The site on protein YciN from Providencia posed a problem of mixed chemistry. Aromatic and aliphatic side chains from a helix, a strand and a loop lay among polar groups, with a lysine and a histidine toward one side and a pair of aspartates toward another. A binder had to cover the nonpolar surface without burying polar atoms that lacked partners. Nothing was measured in the laboratory; all structures and effects on binding were computed.

The target sequence was: MQDNIQYITKDKLIEKANKIIQEHDDFIHGMFVDSVEQHRDTLVFKGEFFLDANGIPTTKSTAAFNMYKHLSHILSAQFHLK

The starting binder, a 124-residue nanobody, was: QVQLQESGGGLVQAGGSLRLSCTVSGRTSSDFILGWFRQAAGKGREFVAAMDWSGLYTYHTDSVKGRFTISKDSAKNTMYLQMNSLKPEDTAVYYCAHGPLVYSNSDKPLFDNWGQGTQVTVSS

Folding the sequences together gives this model.
Amino acid sequence: MQDNIQYITKDKLIEKANKIIQEHDDFIHGMFVDSVEQHRDTLVFKGEFFLDANGIPTTKSTAAFNMYKHLSHILSAQFHLK
Amino acid sequence: QVQLQESGGGLVQAGGSLRLSCTVSGRTSSDFILGWFRQAAGKGREFVAAMDWSGLYTYHTDSVKGRFTISKDSAKNTMYLQMNSLKPEDTAVYYCAHGPLVYSNSDKPLFDNWGQGTQVTVSS
Repeated sequence: MQDNIQYITKDKLIEKANKIIQEHDDFIHGMFVDSVEQHRDTLVFKGEFFLDANGIPTTKSTAAFNMYKHLSHILSAQFHLK
Repeated sequence: QVQLQESGGGLVQAGGSLRLSCTVSGRTSSDFILGWFRQAAGKGREFVAAMDWSGLYTYHTDSVKGRFTISKDSAKNTMYLQMNSLKPEDTAVYYCAHGPLVYSNSDKPLFDNWGQGTQVTVSS
């Protein structure tokens, strides 16, 4: 999608990303992003990783990675960090 | 089956640096995740860092954030852990781990294949 890229602040982008997460069918309670970085044309989101009490990733960690990659796919087509 | 080979461990003084390597071979999905775990003597295994194979999605546990960097060399099928500003509490056996990424939620663990480990010892 050429010519539709909007420049946006980090805080507003994180807010939009978390709204998408909360409305998504794969939402898990406690899932959120708290950072985003611009890497060339790609937005990279990071957030809750769902480690268990022993510091080991869980099946929720798999869901988190898949969601953050989904956010990157859909939001990089629309936005670029200022 | 995926095979993982760690290397680069050793003895280093506090404040020093080491780079660990993990070479991936065998059959894997086109999109997968690699990670580093560590286990100190008498403790449970703990997560250190992970990266999907694109290299764009990285995560580090809070205790190593800013000191350790995960990266890759796709031509060598190798993931790295650059460890800077090493502290005695970083002393552990470090394990490489692999897991296939899936597009949907799964009951499967994020990592399901493990290397044999490489020892890192940080002296004061």

Residues were numbered sequentially along each chain, not by an antibody convention. Every mutation was made in the binder, on the running best of the time.

The first step combined I33L in CDR1, Y59R in CDR2 and S106R in CDR3. I33 had packed on target F65 and Y59 on target F49 and F65, while S106 grazed target T59. After these mutations, the binder was predicted to hold the target more loosely than the starting design did. No reliable pose emerged. Placing a charge against two phenylalanines may have been costly, though no mutation was tested alone.

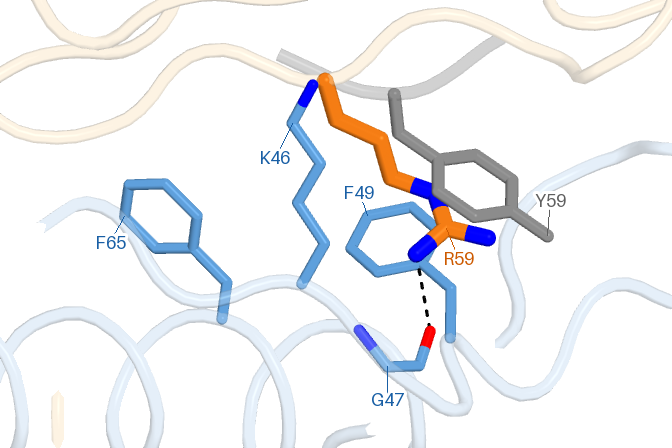
Y59R near target K46, F49 and F65, with the old side chain gray, the new one orange and target residues blue. These views use one predicted model apiece and draw its polar contacts as dashes; the text counts only contacts that most of the models share.

The next step paired S106R with Y57V in CDR2. Y57 had packed on target V44, F65, Y68, K69 and S72, hydrogen-bonding to S72 and the Y68 backbone. With this pair in place, predicted binding was far tighter, and the variant became the running best. V57 gave up the hydrogen bonds but packed on target F49, F65, Y68 and K69. R106 packed on target I28 and hydrogen-bonded to the D26 backbone, while its own backbone bonded to target T59. A compact valine may have seated better as the arginine extended the interface, but their shares could not be separated.

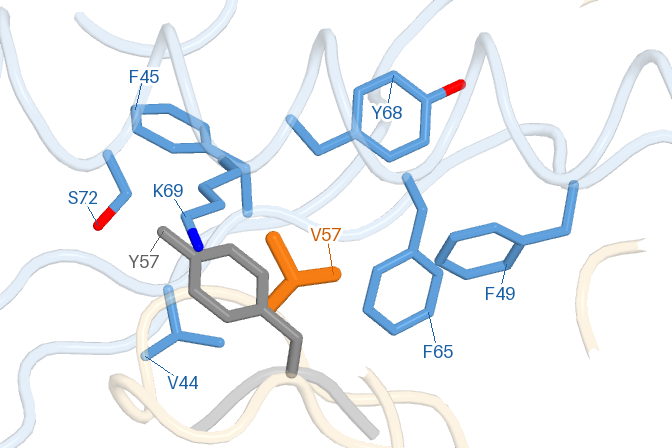
Y57V among target V44, F49, F65, Y68, K69 and S72.

L56E, S104K and L110Y followed. L56 in CDR2 had packed on target K69; in CDR3, S104 skimmed target D26, and L110 packed on target P57, S61, T62 and F65 with a backbone hydrogen bond to T62. Versus the running best, the variant was predicted to be much the weaker binder. It had no dependable pose. Although both new charges looked complementary to their neighbors, tyrosine may have been too bulky for the leucine's place.

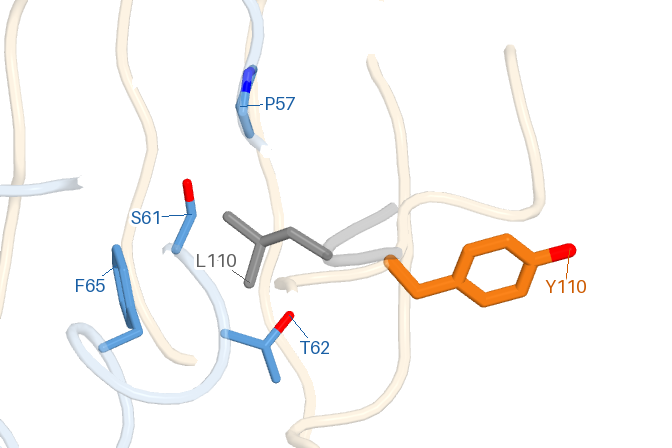
L110Y laid onto the earlier design's pose, beside target P57, S61, T62 and F65.

Another step introduced G55M, L56Q and S104N. G55 in CDR2 had only brushed target T42 and V44, while L56 lay on target K69 and S104 at the edge of target D26. After these changes, the modelled hold was far looser, and the binder could not be placed with confidence. Losing the flexibility of glycine or the nonpolar surface of leucine could have been responsible.

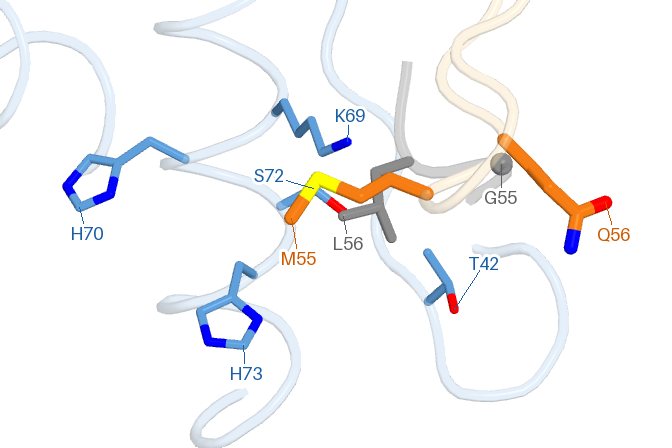
L56Q and G55M laid onto the earlier design's pose, near target T42, K69, S72 and H73.

L56I and L101V then replaced the leucine on target K69 and a CDR3 leucine on target F65 and K69. With both installed, the binder was expected to bind more loosely. I56 kept K69 and added target S72, but V101 only grazed target N66 and K69, and binder L110 left target S61. The shorter side chain may have left F65 less well covered.

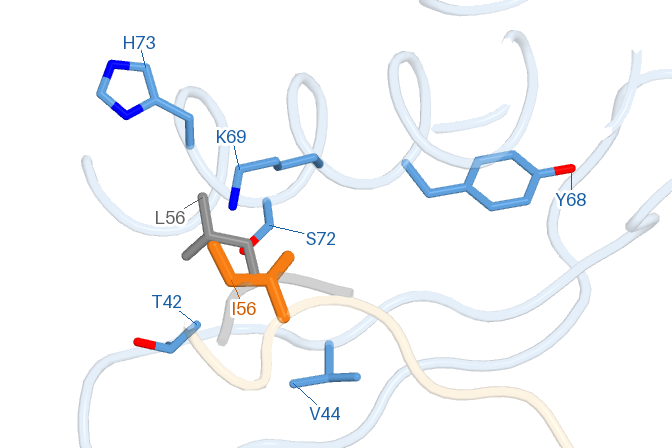
L56I near target T42, K69, S72 and H73.

Y59F and N105Q altered a tyrosine now packed on target F49 and L51, and a CDR3 asparagine in marginal contact with target T62. Versus the running best, this was probably an equally good binder, and it was not retained. F59 kept both contacts and Q105 packed on T62, suggesting that the ring at 59 mattered more than its hydroxyl.

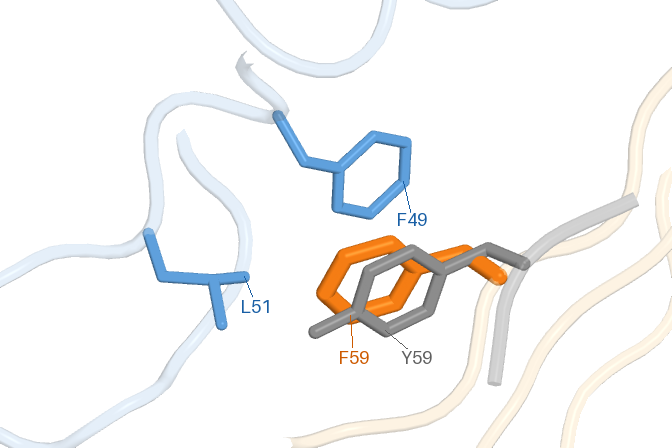
Y59F beside target F49 and L51.

F32Y added a hydroxyl to a CDR1 residue with no persistent target contact. After this mutation, the binder was predicted to hold on more loosely. Y32 made no steady contact either, yet the backbone hydrogen bonds from binder V102 to target N66 and binder L110 to target T62 disappeared. The effect was presumably indirect, perhaps through the positioning of CDR3.

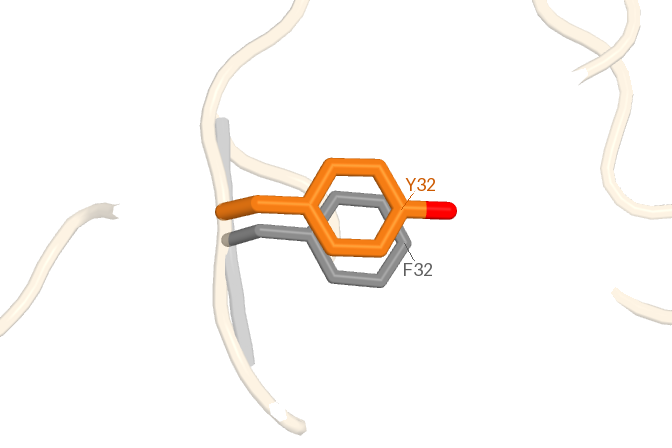
F32Y, with no target residue close enough to be drawn.

L110E put an acid in place of the leucine on target P57, S61, T62 and F65. Once it was introduced, computed binding weakened. E110 packed on target P57, T58 and T62 and hydrogen-bonded to T62, but no longer reached F65, and binder V102 and K108 lost their backbone bonds to the target. A polar contact apparently could not replace the leucine's fit.

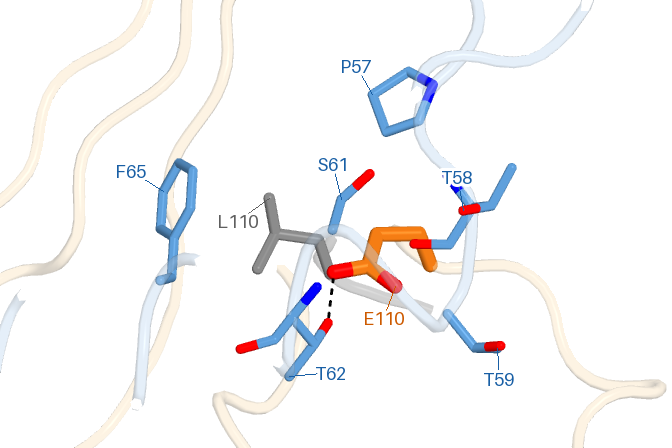
L110E among target P57, T58, S61, T62 and F65.

L56F and T58R enlarged two CDR2 residues, the leucine on target K69 and a threonine that skirted target V44, K46 and F49. Versus the running best, the variant was probably the weaker binder. F56 spread over target T42, K69, S72 and H73, while R58 made only glancing contacts, and binder R106 lost its bond to target T59. Bringing arginine near the like charge of K46 may have offset the broader packing.

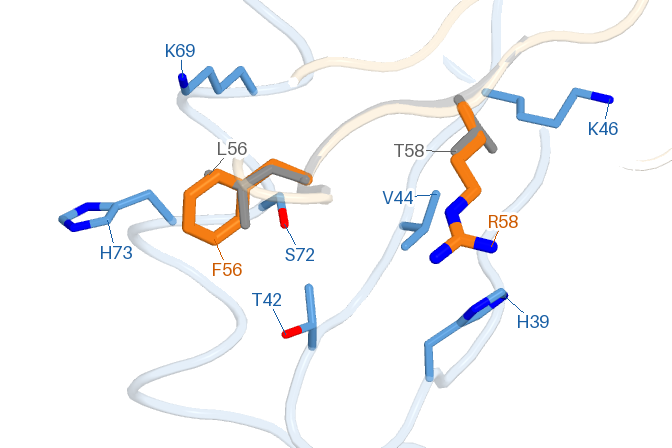
L56F and T58R near target T42, V44, K46, K69, S72 and H73.

D52E and L101I were conservative exchanges. D52 in CDR2 had formed a salt bridge with target K69, and L101 packed on target F65 and K69. After the two mutations, the predicted hold was much looser, with no trustworthy pose. Since charge and hydrophobicity were preserved, side-chain length or branching around K69 was the likelier cause.

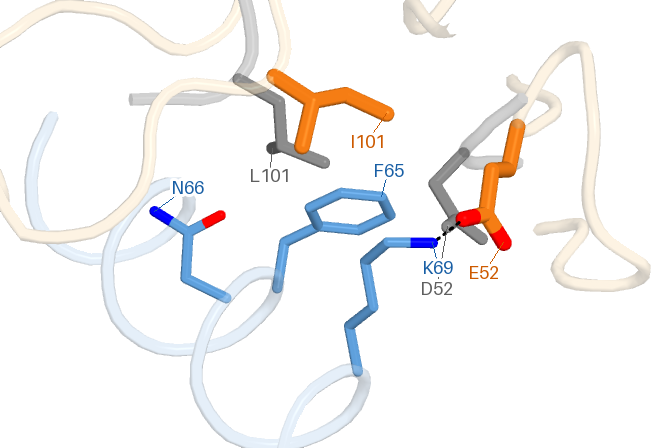
L101I and D52E beside target F65, N66 and K69.

R106Y and P109S both lay in CDR3. R106 had engaged target D26, I28 and T59, whereas P109 lightly touched target T59 and T62. With these substitutions, modelled binding was far weaker and no pose was well defined. The loop had lost a positive charge near the aspartates and a rigid proline, and either might have mattered.

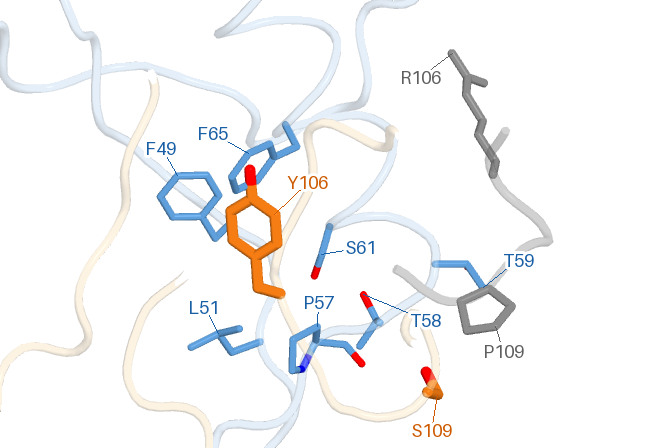
R106Y and P109S laid onto the earlier design's pose, near target P57, T59, S61 and F65.

S54E replaced a CDR2 serine that scarcely reached target K69. Versus the running best, the variant was predicted to be much the stronger binder, and it was carried forward. E54 hydrogen-bonded to target H73, and binder Y103 gained packing on target D26, although R106 lost its bond to target T59. Glutamate probably supplied both the reach and the charge to suit the surface around K69 and H73.

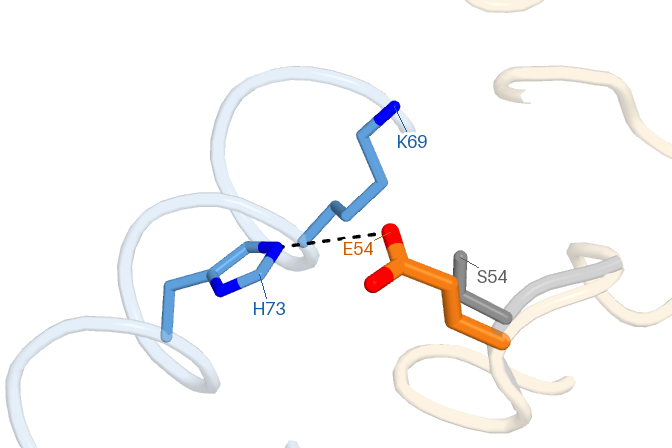
S54E beside target K69 and H73.

E54V and R106N then replaced that glutamate on target H73 and the arginine, which now packed on target D26 and A63 and formed a salt bridge with D26. After these mutations, the binder was expected to hold on far more loosely. V54 had no lasting contact, and N106 kept A63 and hydrogen-bonded to target N66 but left D26. Removing charged partners from both ends of the site was the likely cost.

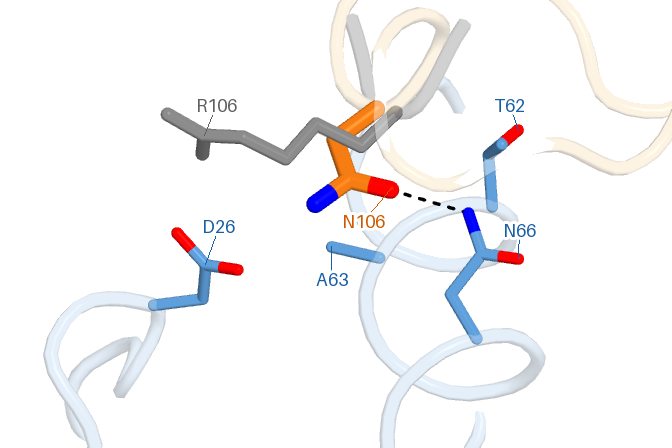
R106N near target D26, T62, A63 and N66.

L110Q tested a neutral amide where leucine had packed on target P57, S61, T62 and F65. Once it was in place, predicted binding fell sharply. Q110 hydrogen-bonded to T62 but lost P57 and F65, and the bond from binder V102 to target N66 again vanished. The earlier glutamate's penalty therefore seemed not to stem from charge alone.

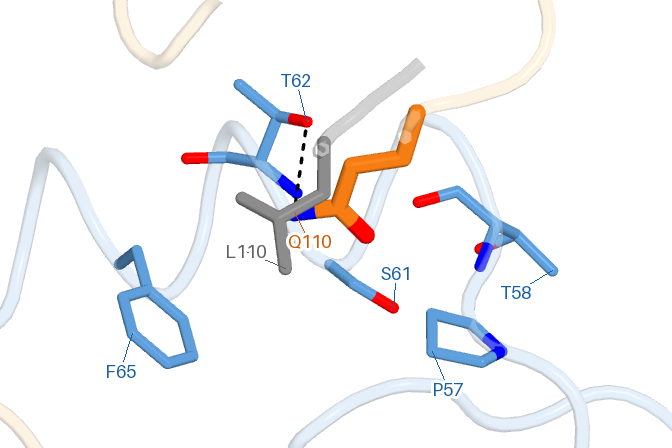
L110Q among target P57, S61, T62 and F65.

I33F, T58S and L101V came together. I33 had packed on target F65, T58 grazed target V44, K46 and F49, and L101 now packed on target F65 and N66. Versus the running best, the variant was probably the stronger binder, and it took over that role. F33 packed on target F65 and K69, S58 and V101 touched the target only lightly, and framework F47 gained target F49 and I56. L101V had earlier appeared in a weaker variant; here the larger ring may have filled space that the leucine vacated, although no mutation was isolated.

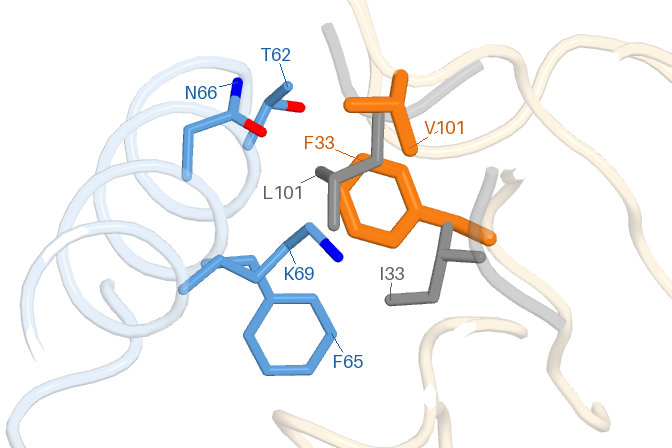
I33F and L101V near target T62, F65, N66 and K69.

D107T removed a charge from a CDR3 residue at the fringe of target T59. After this mutation, the modelled hold was about as tight as before, and the running best stood. T107 remained just as peripheral, so the aspartate had probably contributed little.

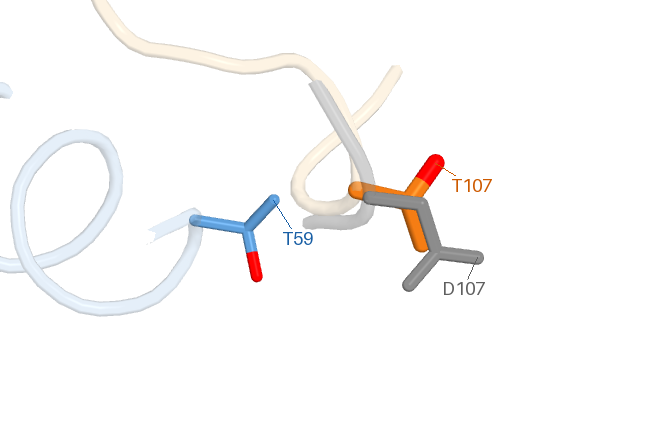
D107T beside target T59.

D52W and R106H replaced the residues that formed salt bridges with target K69 and D26, respectively; R106 also hydrogen-bonded to target T59 and the D25 backbone. With both changes made, computed binding was far weaker, and no convincing pose was found. Neither bulky tryptophan nor shorter, mostly neutral histidine was likely to reproduce those ion pairs.

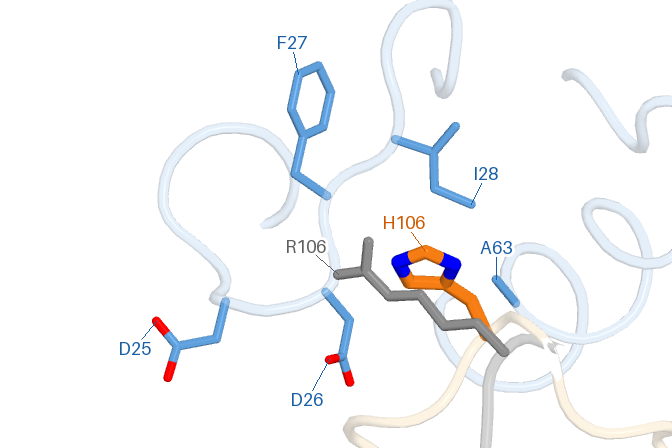
R106H near target D25, D26, I28 and A63.

D107G and L110W changed the aspartate bordering target T59 and the leucine on target P57, T62 and F65. Versus the running best, the variant was predicted to be far weaker, and its placement was unresolved. Because position 107 had tolerated threonine, crowding by tryptophan was the more plausible cause, though glycine might also have loosened the loop.

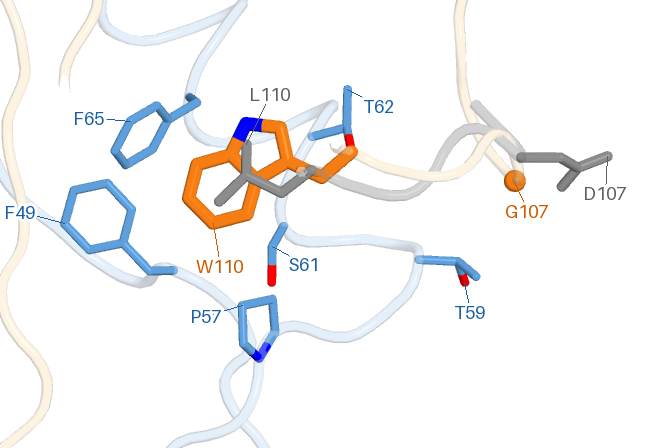
L110W and D107G near target P57, T59, T62 and F65.

L110A shortened the same leucine on target P57, T62 and F65. After this mutation, the expected hold was far looser. A110 packed only on target P57 and T58, while binder F33 lost target K69 and binder V102 lost its bond to target N66. Nonpolar character was apparently insufficient without the volume to reach F65.

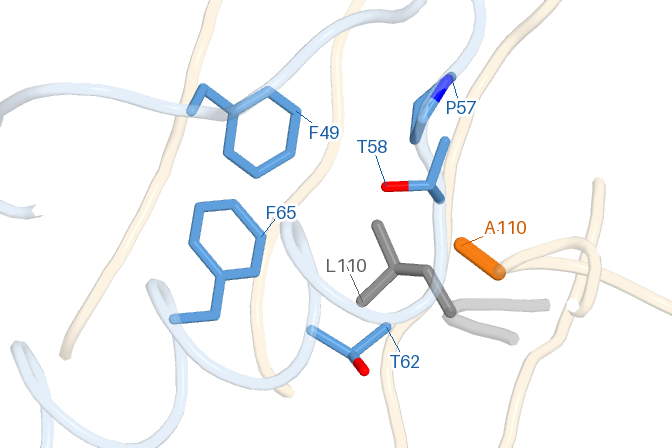
L110A among target P57, T58, T62 and F65.

The best design overall carried I33F, S54E, Y57V, T58S, L101V and S106R. It had a confidently modelled interface and was predicted to bind far more tightly than the starting nanobody.

Its sequence was: QVQLQESGGGLVQAGGSLRLSCTVSGRTSSDFFLGWFRQAAGKGREFVAAMDWEGLVSYHTDSVKGRFTISKDSAKNTMYLQMNSLKPEDTAVYYCAHGPVVYSNRDKPLFDNWGQGTQVTVSS

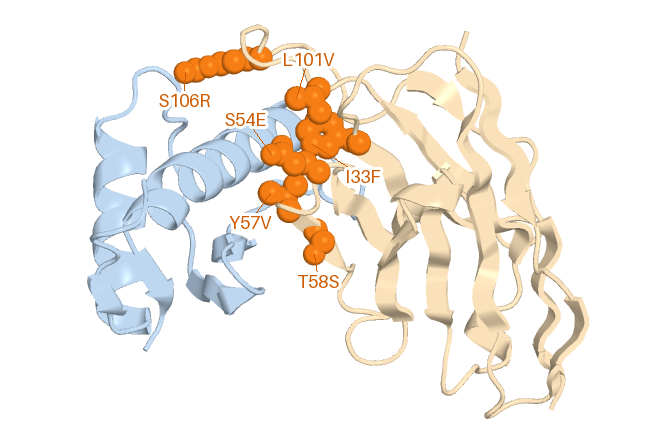
The whole final complex, with the target pale blue, the binder pale orange and side chains that differ from the start as orange spheres.

The predictions favored a closely fitted nonpolar center with complementary charges on either side. Target F49, L51, P57 and F65 were covered by binder F33, F37, F47, V57, Y59 and L110, with an aromatic ring apparently sufficient at 59. Leucine at 110 had the clearest support, since acidic, amide and small replacements each weakened predicted binding, as did both variants with an aromatic there. Target K69 and H73 suited acids, with binder D31, D52 and E54 all forming salt bridges to K69 in the final model and E54 also bonding to H73. Target D25 and D26 suited the long, positive R106, while binder 107 appeared more permissive.

The predictions argued against removing these charge pairs, substituting leucine at binder 56 or 110, or disturbing the CDR3 backbone bonds to target T62 and N66, even from a position outside the interface. Preferences drawn from combined mutations remained less certain than those for E54 and L110, which single mutations had isolated.